# Shaping a nanobody against EspG

The target is EspG, a protein associated with ESX secretion in Actinomycetes. The site spans a group of helices and a neighboring sheet of strands, where hydrophobic side chains lie among charged ones, many of them arginines.

Target sequence: MVASYSNYGTPFQDIPRELEAAEQRCRDRGLIRFGGKVVDELQELLSIYSRTSVEYDLRFSAKKGTELRAAVCRSGDSAVRTVVDGDRVLLDPVRPSDLIPAIVGVLPQHPPAKIRPPINVDLAEMRAAMADVRRRGVEDDRAIEEAVRARGVNVSAFRRVNQLLSGPRLGLGELGVTIWDERGKEHRGEQTIRIIDLPAGRTAVYNSGTQRMFAGADLGTFNRVLSELTKQTQRQAAWEYQY

Starting nanobody, 126 residues: EVQLVESGGGLVQPGGSLRLSCAASGRTDSISVMAWFRQAPGQEREFVAGINWSGSKTLYADSVRGRFTNSRDNSKNTLYLQMNSLRAEDTAVYYCAAEESFFKNIEAHEGFYDYWGQGTLVTVSS

Here is the predicted structure of the unmutated complex.
Amino acid sequence: MVASYSNYGTPFQDIPRELEAAEQRCRDRGLIRFGGKVVDELQELLSIYSRTSVEYDLRFSAKKGTELRAAVCRSGDSAVRTVVDGDRVLLDPVRPSDLIPAIVGVLPQHPPAKIRPPINVDLAEMRAAMADVRRRGVEDDRAIEEAVRARGVNVSAFRRVNQLLSGPRLGLGELGVTIWDERGKEHRGEQTIRIIDLPAGRTAVYNSGTQRMFAGADLGTFNRVLSELTKQTQRQAAWEYQY
Amino acid sequence: EVQLVESGGGLVQPGGSLRLSCAASGRTDSISVMAWFRQAPGQEREFVAGINWSGSKTLYADSVRGRFTNSRDNSKNTLYLQMNSLRAEDTAVYYCAAEESFFKNIEAHEGFYDYWGQGTLVTVSS
């Protein structure tokens, strides 16, 4: 049984509404002429959202600051990135081959954590270990490590993760994928990739099978993990399409 | 998945008390931190109180410290918020939140919480 991650909710699902609000602000400021003419480049970018087949979405909140919301959307040979930062909306054309670097590039600079190879812990065994600790009514580090060892979880991996996560949270984000099938039905990826900015570096947290993974959040990691999640979501969409 | 259902909201006079409950169901064995957030009309959602699984660590917003007590009954998978000395500014929709974390931090930012309830309204007025 795999732990479920839900999206953040409304802001990821409201990108088209955010675009409409931004357009209205431009009209209110007199940047769009009466008579229906919007700059042709802007209209082209906005039209991509009506025909999206693949979307990556990002939410990120730093300790101080407004929540950053972004999406990249692909339709055929066209793609657009939208970034919402407070009252500002930024639209950029994107190469369809560059969706992942484009959405990751929205993140504020923070070096990836030095985690090579990724650290993994088995979710079922960790849950069992925590249940053991809870039955004893204690939650100190020694009791947890004893329970972890008793369940066969790699204690060294657990200690490394615990140490990694001990610093203050400088930022938190989630990165997800959505696929639209040939009927236009929306299919959300089974998980999001959590992004945690720590003093030790930016860390990506995601599930791979029964394992919870902790990796340095560099572009290579994002490419590998998002690509696999995209393929999984496309396969699920194809299966459901036949039924 | 985890479902969270709040209850216990209502109308109360200033200086009064109210106890909110949040029942957790589903795959609750991995939930470590639970918290209360609230949202007043026209305001952003704000952190109220958080508690780890054992209850050994708690965190309170400054605005409620000393008046509100967060607690949990793990045998019932239920989170409680005892609210005393209520003020008009405590009027809000109160949300229960939970983090699936195997590691012990209580965070005040809503982005750290994986599961959310639908909320329960608390109105403090004369």

All structures here are models, and every effect on binding is a computed estimate that no experiment has tested. In each round, a script mutates the best nanobody so far, called the incumbent, in its binding loops: CDR1, CDR2 and CDR3. Residues are numbered sequentially along each chain, not by an antibody scheme.

## Round 1: What do Ser30Gly and Phe103Tyr do?

Ser30 in CDR1 rests against target Arg127. Phe103 in CDR3 lies along a target helix, touching Phe158, Val161, Asn162 and Leu165.

Prediction: Computed binding is about the same, and the starting design stays. Gly30 grazes target Arg127 and Met130, while Tyr103 keeps only Leu165. The contacts do not explain why the lost packing costs so little.

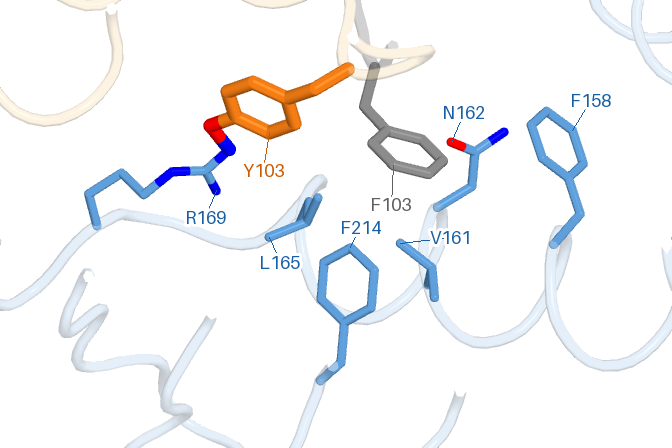
Phe103Tyr near target Phe158, Val161, Asn162 and Leu165, with the old side chain gray, the new one orange and target residues blue. Here and below, any dashes link polar atoms that lie close in one sampled model; only those that persist from model to model count as bonds in the text.

## Round 2: How do Ser30Pro and Phe112Ile fare?

Ser30 touches target Arg127, and Phe112 in CDR3 sits against target Arg169 and Leu172.

Prediction: The pair scores below the incumbent, with no reliable placement on EspG. Proline may constrain CDR1, or isoleucine may be a poor substitute for the broad ring.

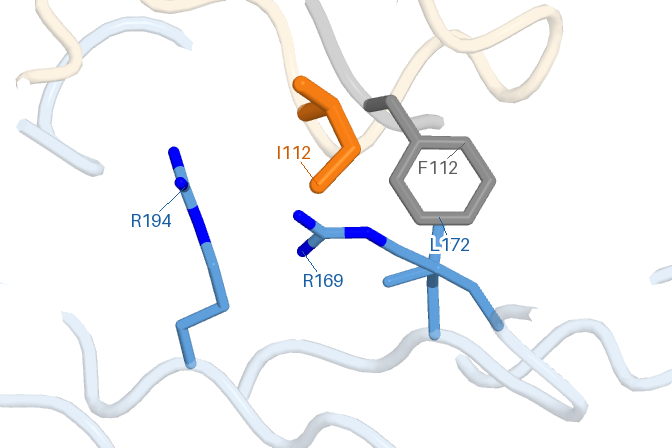
Phe112Ile beside target Arg169, Leu172 and Arg194.

## Round 3: What comes of Trp53Tyr, Asn105Gly, His109Lys and Glu110Asp?

Trp53 in CDR2 leans on target Arg134. In CDR3, Asn105 hydrogen-bonds to the target's Leu165 backbone, His109 brushes target Ser61, and Glu110 has no consistent partner.

Prediction: Predicted binding is essentially unchanged, so nothing is kept. The nanobody shifts, with Tyr53 meeting target Arg134 and Glu139. Lys109 makes only glancing contacts, and Gly105 and Asp110 make no lasting ones. The Asn105 hydrogen bond appears dispensable.

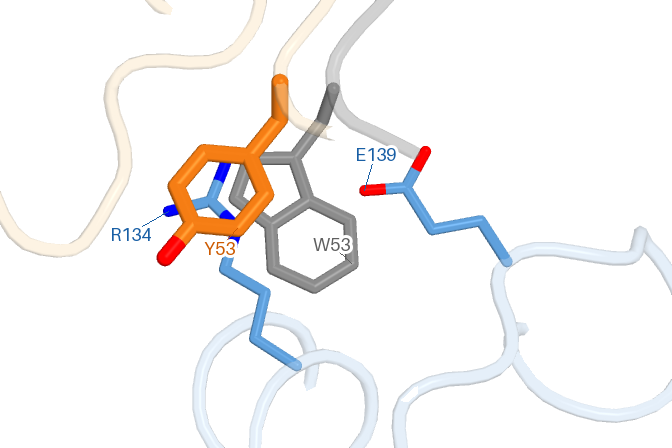
Trp53Tyr with target Arg134 and Glu139.

## Round 4: What about Arg27Asp and Trp53Gln?

Arg27 in CDR1 sits near another positive charge, target Arg127, while Trp53 contacts target Arg134.

Prediction: This is a predicted loss, and the model finds no convincing complex. Removing a charge repulsion should help in principle, so suspicion falls on the missing ring at position 53, though neither mutation is tested alone.

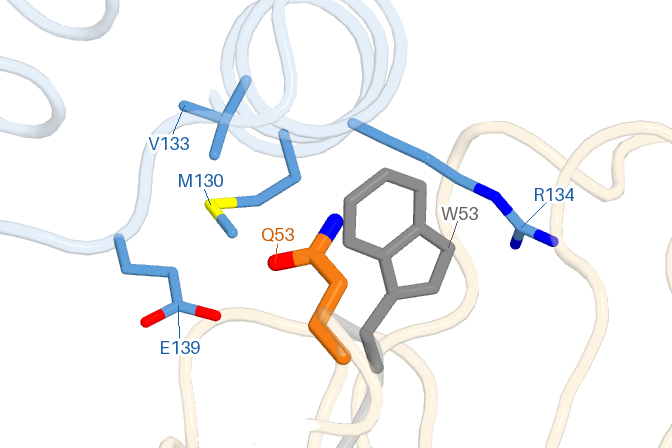
Trp53Gln near target Met130, Val133, Arg134 and Glu139.

## Round 5: What happens with Phe102Gly and Gly111Leu?

In CDR3, Phe102 nestles against target Leu123, Met126 and Arg127, and the Gly111 backbone hydrogen-bonds to target Tyr8.

Prediction: Computed binding goes down, leaving the binding geometry uncertain. Glycine at 102 removes a large hydrophobic side chain and may loosen the loop, either of which could be responsible.

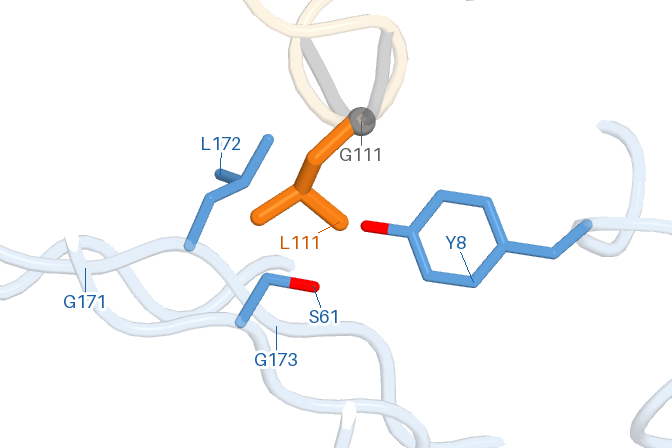
Gly111Leu, overlaid on the incumbent's pose, near target Tyr8, Ser61 and Leu172.

## Round 6: Do Glu100Gln, Asn105Ser, Gly111Leu and Asp114Ser matter?

In CDR3, Glu100 and Asp114 form salt bridges with target Arg127 and Arg194, respectively. Asn105 and Gly111 hydrogen-bond to target Leu165 and Tyr8.

Prediction: The variant scores about level with the incumbent, which stays. In a shifted pose, Gln100 and Ser105 only skim the target, and nanobody Phe103 loses much of its helix contact. However, Leu111 meets target Arg59, Leu172 and Glu174, while target Arg194 gains a hydrogen bond from Ser114 and a salt bridge from nanobody Glu99. These changes plausibly cancel.

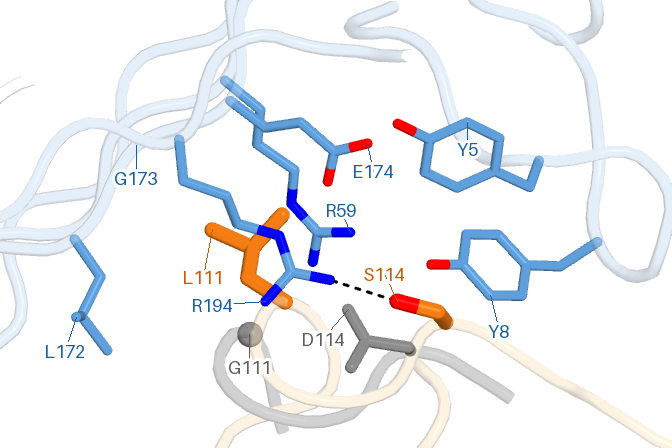
Gly111Leu and Asp114Ser among target Arg59, Leu172, Glu174 and Arg194.

## Round 7: Where do Asp29Trp and His109Asn lead?

Asp29 in CDR1 makes a backbone hydrogen bond to target Arg134, and His109 lightly touches target Ser61.

Prediction: Predicted binding is reduced. Without a trustworthy pose the cause is unclear, although tryptophan may be too bulky here.

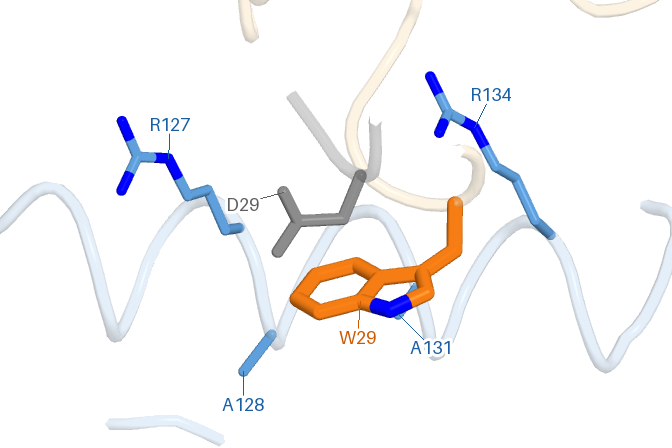
Asp29Trp beside target Arg127, Ala131 and Arg134.

## Round 8: How do Trp53Tyr, Lys57Asn, Asn105Gln and Glu107Ile fare?

In CDR2, Trp53 rests on target Arg134 and Lys57 has no regular contact. In CDR3, Asn105 bonds to the target's Leu165 backbone, and Glu107 forms a salt bridge with target Arg169.

Prediction: A large predicted gain makes this the new incumbent. The nanobody repositions, setting Tyr53 against target Met130, Val133 and Arg134, Gln105 against Leu165 and Ser166, and Ile107 against Leu172. Asn57 has no steady partner.

Better hydrophobic packing on both helix and sheet may outweigh the lost salt bridge. Trp53Tyr also appears in round 3 without a gain, so it cannot take the credit alone.

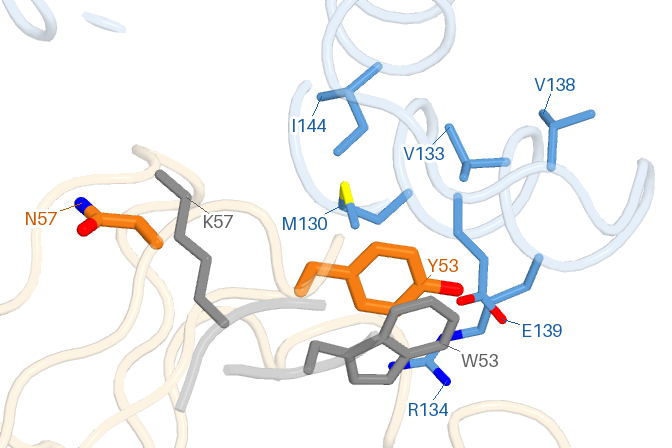
Trp53Tyr and Lys57Asn with target Met130, Val133 and Arg134.

## Round 9: What do Asp29Glu, Ile31Val, Ser101Gly and Tyr115Phe do?

In CDR1, Asp29 now contacts target Ala131 and Ile31 grazes Arg134. In CDR3, Ser101 brushes target Arg212, while Tyr115 has no stable contact.

Prediction: Computed binding goes down sharply. The pose moves, and Glu29 and Val31 make backbone hydrogen bonds to target Arg134, while nanobody Ser54 loses target Asp140 and Asp141. Even conservative mutations can apparently combine to unseat CDR2.

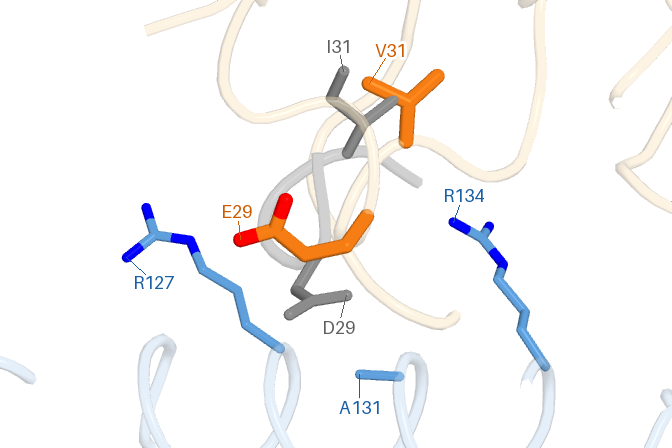
Asp29Glu and Ile31Val near target Arg127, Ala131 and Arg134.

## Round 10: What follows from Asp29Leu, Tyr53Thr, Glu100Asp and Gly111Glu?

Asp29 and Tyr53 lie against the target helix carrying Met130, Ala131 and Arg134. Glu100 pairs with target Arg127, and the Gly111 backbone bonds to target Arg194.

Prediction: The variant scores far below the incumbent and cannot be placed reliably. As in round 4, losing the ring at 53 may hurt, but the other mutations could also contribute.

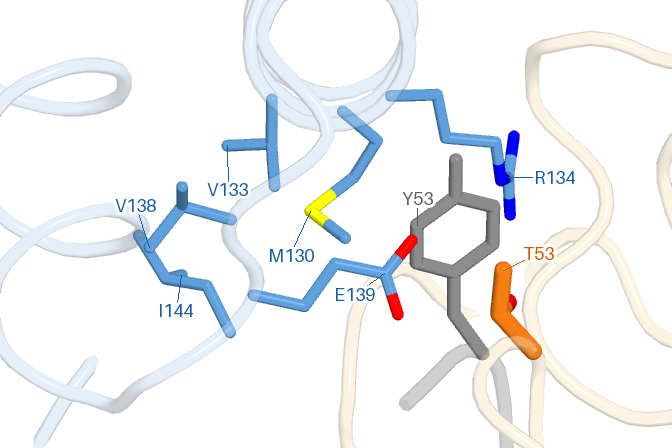
Tyr53Thr facing target Met130, Val133, Arg134 and Ile144.

## Round 11: What about Ser56Arg, Glu100Tyr, Phe112Trp and Tyr113Gln?

Ser56 in CDR2 hydrogen-bonds to target Asp141, and Glu100 pairs with target Arg127. Phe112 covers target Leu172, Arg194 and Ile196, while its neighbor Tyr113 just reaches Arg194.

Prediction: Predicted binding is greatly reduced, and no dependable pose emerges. Larger side chains at 56, 100 and 112 may crowd an interface that already fits closely.

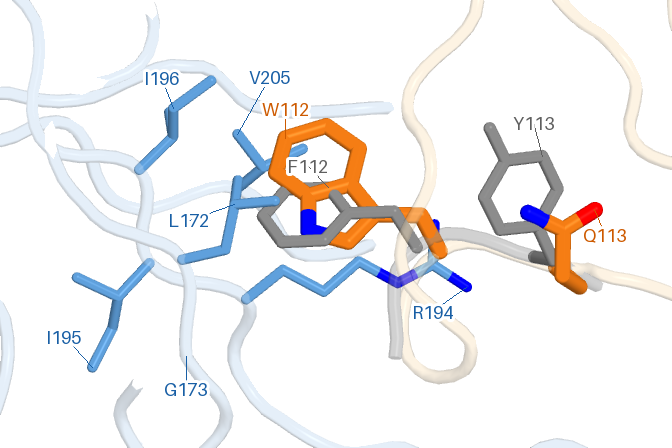
Phe112Trp and Tyr113Gln by target Leu172, Arg194 and Ile196.

## Round 12: What happens with Ser101Phe and Ala108Glu?

Both small CDR3 residues make only faint contact, Ser101 with target Arg212 and Ala108 with target Leu172.

Prediction: Computed binding goes up, and both mutations are carried forward. Phe101 lies against target Arg212 and Phe214. Glu108 touches target Leu172 and forms a salt bridge with Arg169, the arginine that nanobody Glu107 once paired with. The longer side chains probably help by reaching surface that was underused.

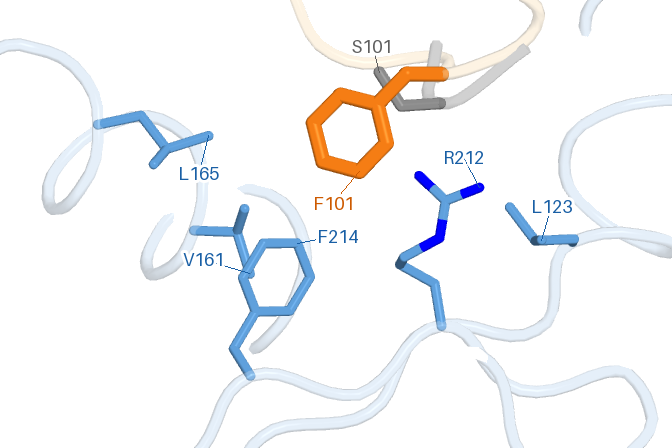
Ser101Phe with target Val161, Leu165, Arg212 and Phe214.

## Round 13: Where do His109Phe and Glu110Asp lead?

His109 now sits on target Leu172 and Gly173. Glu110 lies against target Arg59 and forms a salt bridge with it.

Prediction: Predicted binding is improved, and the pair joins the incumbent. Phe109 spreads over target Arg59, Ser61, Leu172, Gly173 and Glu174, while the shorter Asp110 keeps the salt bridge. Wider coverage of the sheet by a nonpolar ring is a likely reason, though the two effects are not separated.

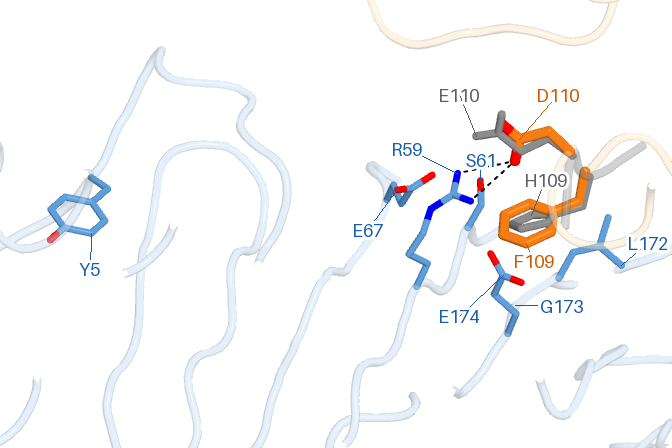
His109Phe and Glu110Asp among target Arg59, Ser61, Leu172 and Glu174.

## Round 14: What comes of Phe101Pro, Gln105Ile, Ile107Glu and Glu108Ala?

Phe101 contacts target Arg212, and Gln105 contacts target Leu165 and Ser166. Ile107 and Glu108 both engage target Arg169 and Leu172.

Prediction: The result is a large predicted loss. In an altered pose, Pro101 moves to target Arg127 and Met130, Ile105 loses steady contact, and Glu107 and Ala108 merely brush the surface. Glu107 does not recover its old salt bridge to Arg169, so lost packing and lost charge pairing probably both count.

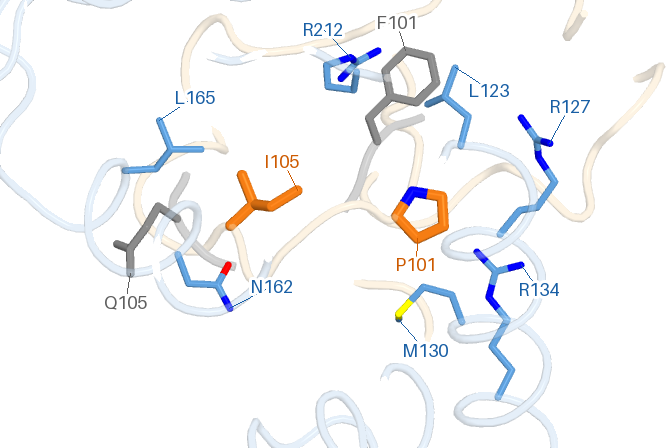
Phe101Pro and Gln105Ile near target Arg127, Met130, Leu165 and Arg212.

## Round 15: What do Phe103Asp and Phe109Asn do?

Phe103 occupies a hydrophobic patch formed by target Val161 and Phe214. Phe109 spans the target's sheet between Arg59 and Leu172.

Prediction: The pair scores far below the incumbent. Asp103 finds a salt bridge with target Arg169, but Asn109 retains only Leu172, and the displaced nanobody loses CDR2 contacts. The new charge pair seems a poor exchange for two well-packed rings.

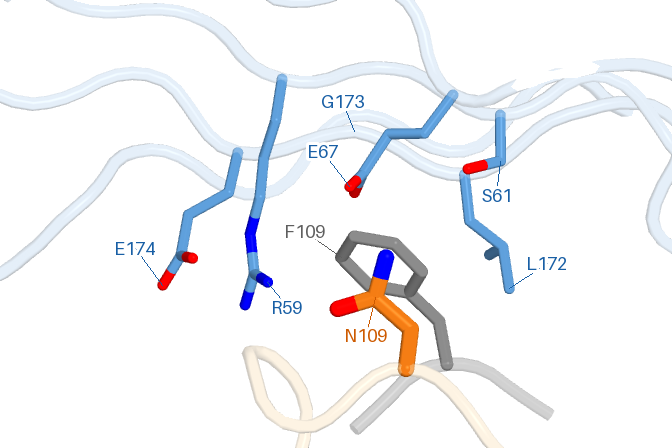
Phe109Asn over target Arg59, Ser61, Leu172 and Glu174.

## Round 16: How do Phe101Trp and Ile106Asp fare?

Phe101 rests on target Arg212. Farther along CDR3, Ile106 hydrogen-bonds through its backbone to target Arg169.

Prediction: Computed binding goes down steeply. Trp101 settles on target Leu165, and Asp106 has no lasting contact. As in rounds 14 and 15, the pose changes and nanobody Tyr53 loses target Met130, suggesting that a disturbance in CDR3 can carry across to CDR2.

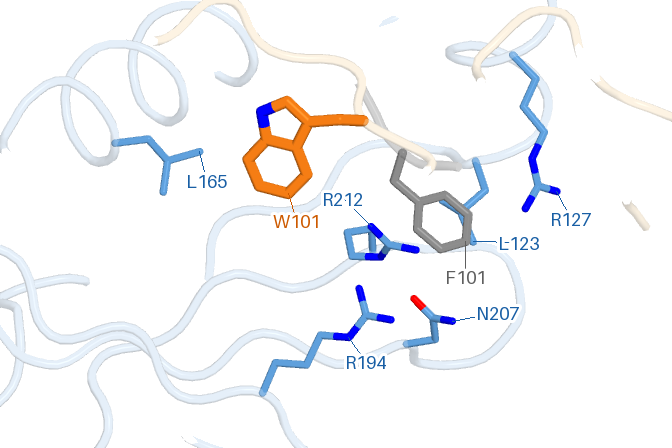
Phe101Trp with target Leu123, Leu165 and Arg212.

## Round 17: What follows from Ser30Phe and Glu108Asp?

Ser30 skims target Arg127. Glu108 pairs with target Arg169 and leans on Leu172.

Prediction: This is a predicted loss, so the incumbent stays. Phe30 gains packing against Arg127, but Asp108 hardly reaches Arg169 or Leu172. Aspartate has the same charge but one carbon fewer, which probably leaves it too short for the salt bridge.

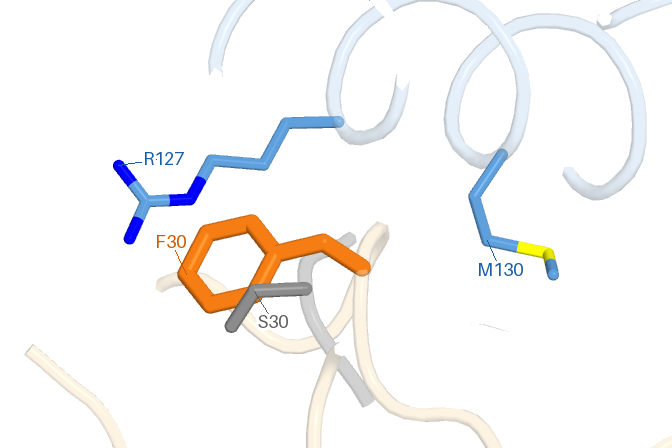
Ser30Phe beside target Arg127 and Met130.

## The best design and what EspG wants

The round 13 design is the overall best, with predicted binding far above the start. It carries Trp53Tyr, Lys57Asn, Ser101Phe, Asn105Gln, Glu107Ile, Ala108Glu, His109Phe and Glu110Asp.

Final sequence: EVQLVESGGGLVQPGGSLRLSCAASGRTDSISVMAWFRQAPGQEREFVAGINYSGSNTLYADSVRGRFTNSRDNSKNTLYLQMNSLRAEDTAVYYCAAEEFFFKQIIEFDGFYDYWGQGTLVTVSS

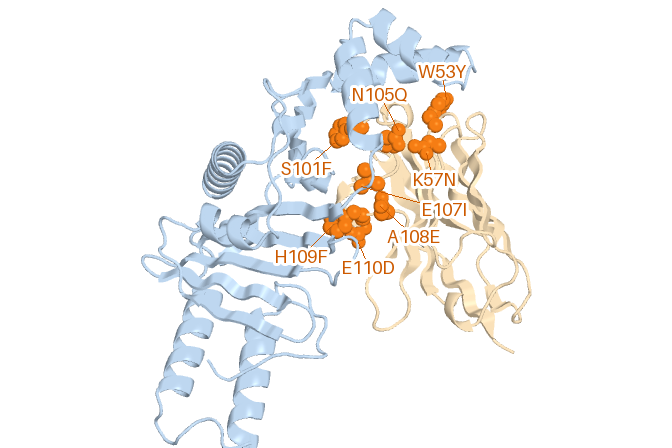
The final complex, with EspG pale blue, the nanobody pale orange and side chains that differ from the start as orange spheres.

The predictions favor an aromatic-rich CDR3 that spans helices and sheet. Nanobody Phe101 meets target Arg212, Phe102 covers Met126 and Met130, and Phe103 sits on Val161 and Phe214. Nanobody Ile107, Phe109 and Phe112 surround target Leu172, while Gln105 lies against target Leu165 and Ser166. In CDR2, the favored arrangement puts a tyrosine ring at 53 against the target's Met130 helix, with small serines at 54 and 56 hydrogen-bonding to target Asp141.

Acidic side chains complement this packing. Nanobody Glu100, Glu108, Asp110 and Asp114 pair with target Arg127, Arg169, Arg59 and Arg194, respectively. Glutamate's reach appears useful at 108, whereas aspartate suffices at 110. Rounds 6 and 8 suggest that salt bridges can be given up when new contacts compensate.

Because the mutations come in groups, the cautions are inferences. The predictions disfavor replacing the interface rings with small or polar side chains, enlarging Phe101 or Phe112 to tryptophan, and putting acids at the hydrophobic positions 103, 106 and 107. They favor additions that extend CDR3's contact while leaving CDR2 seated.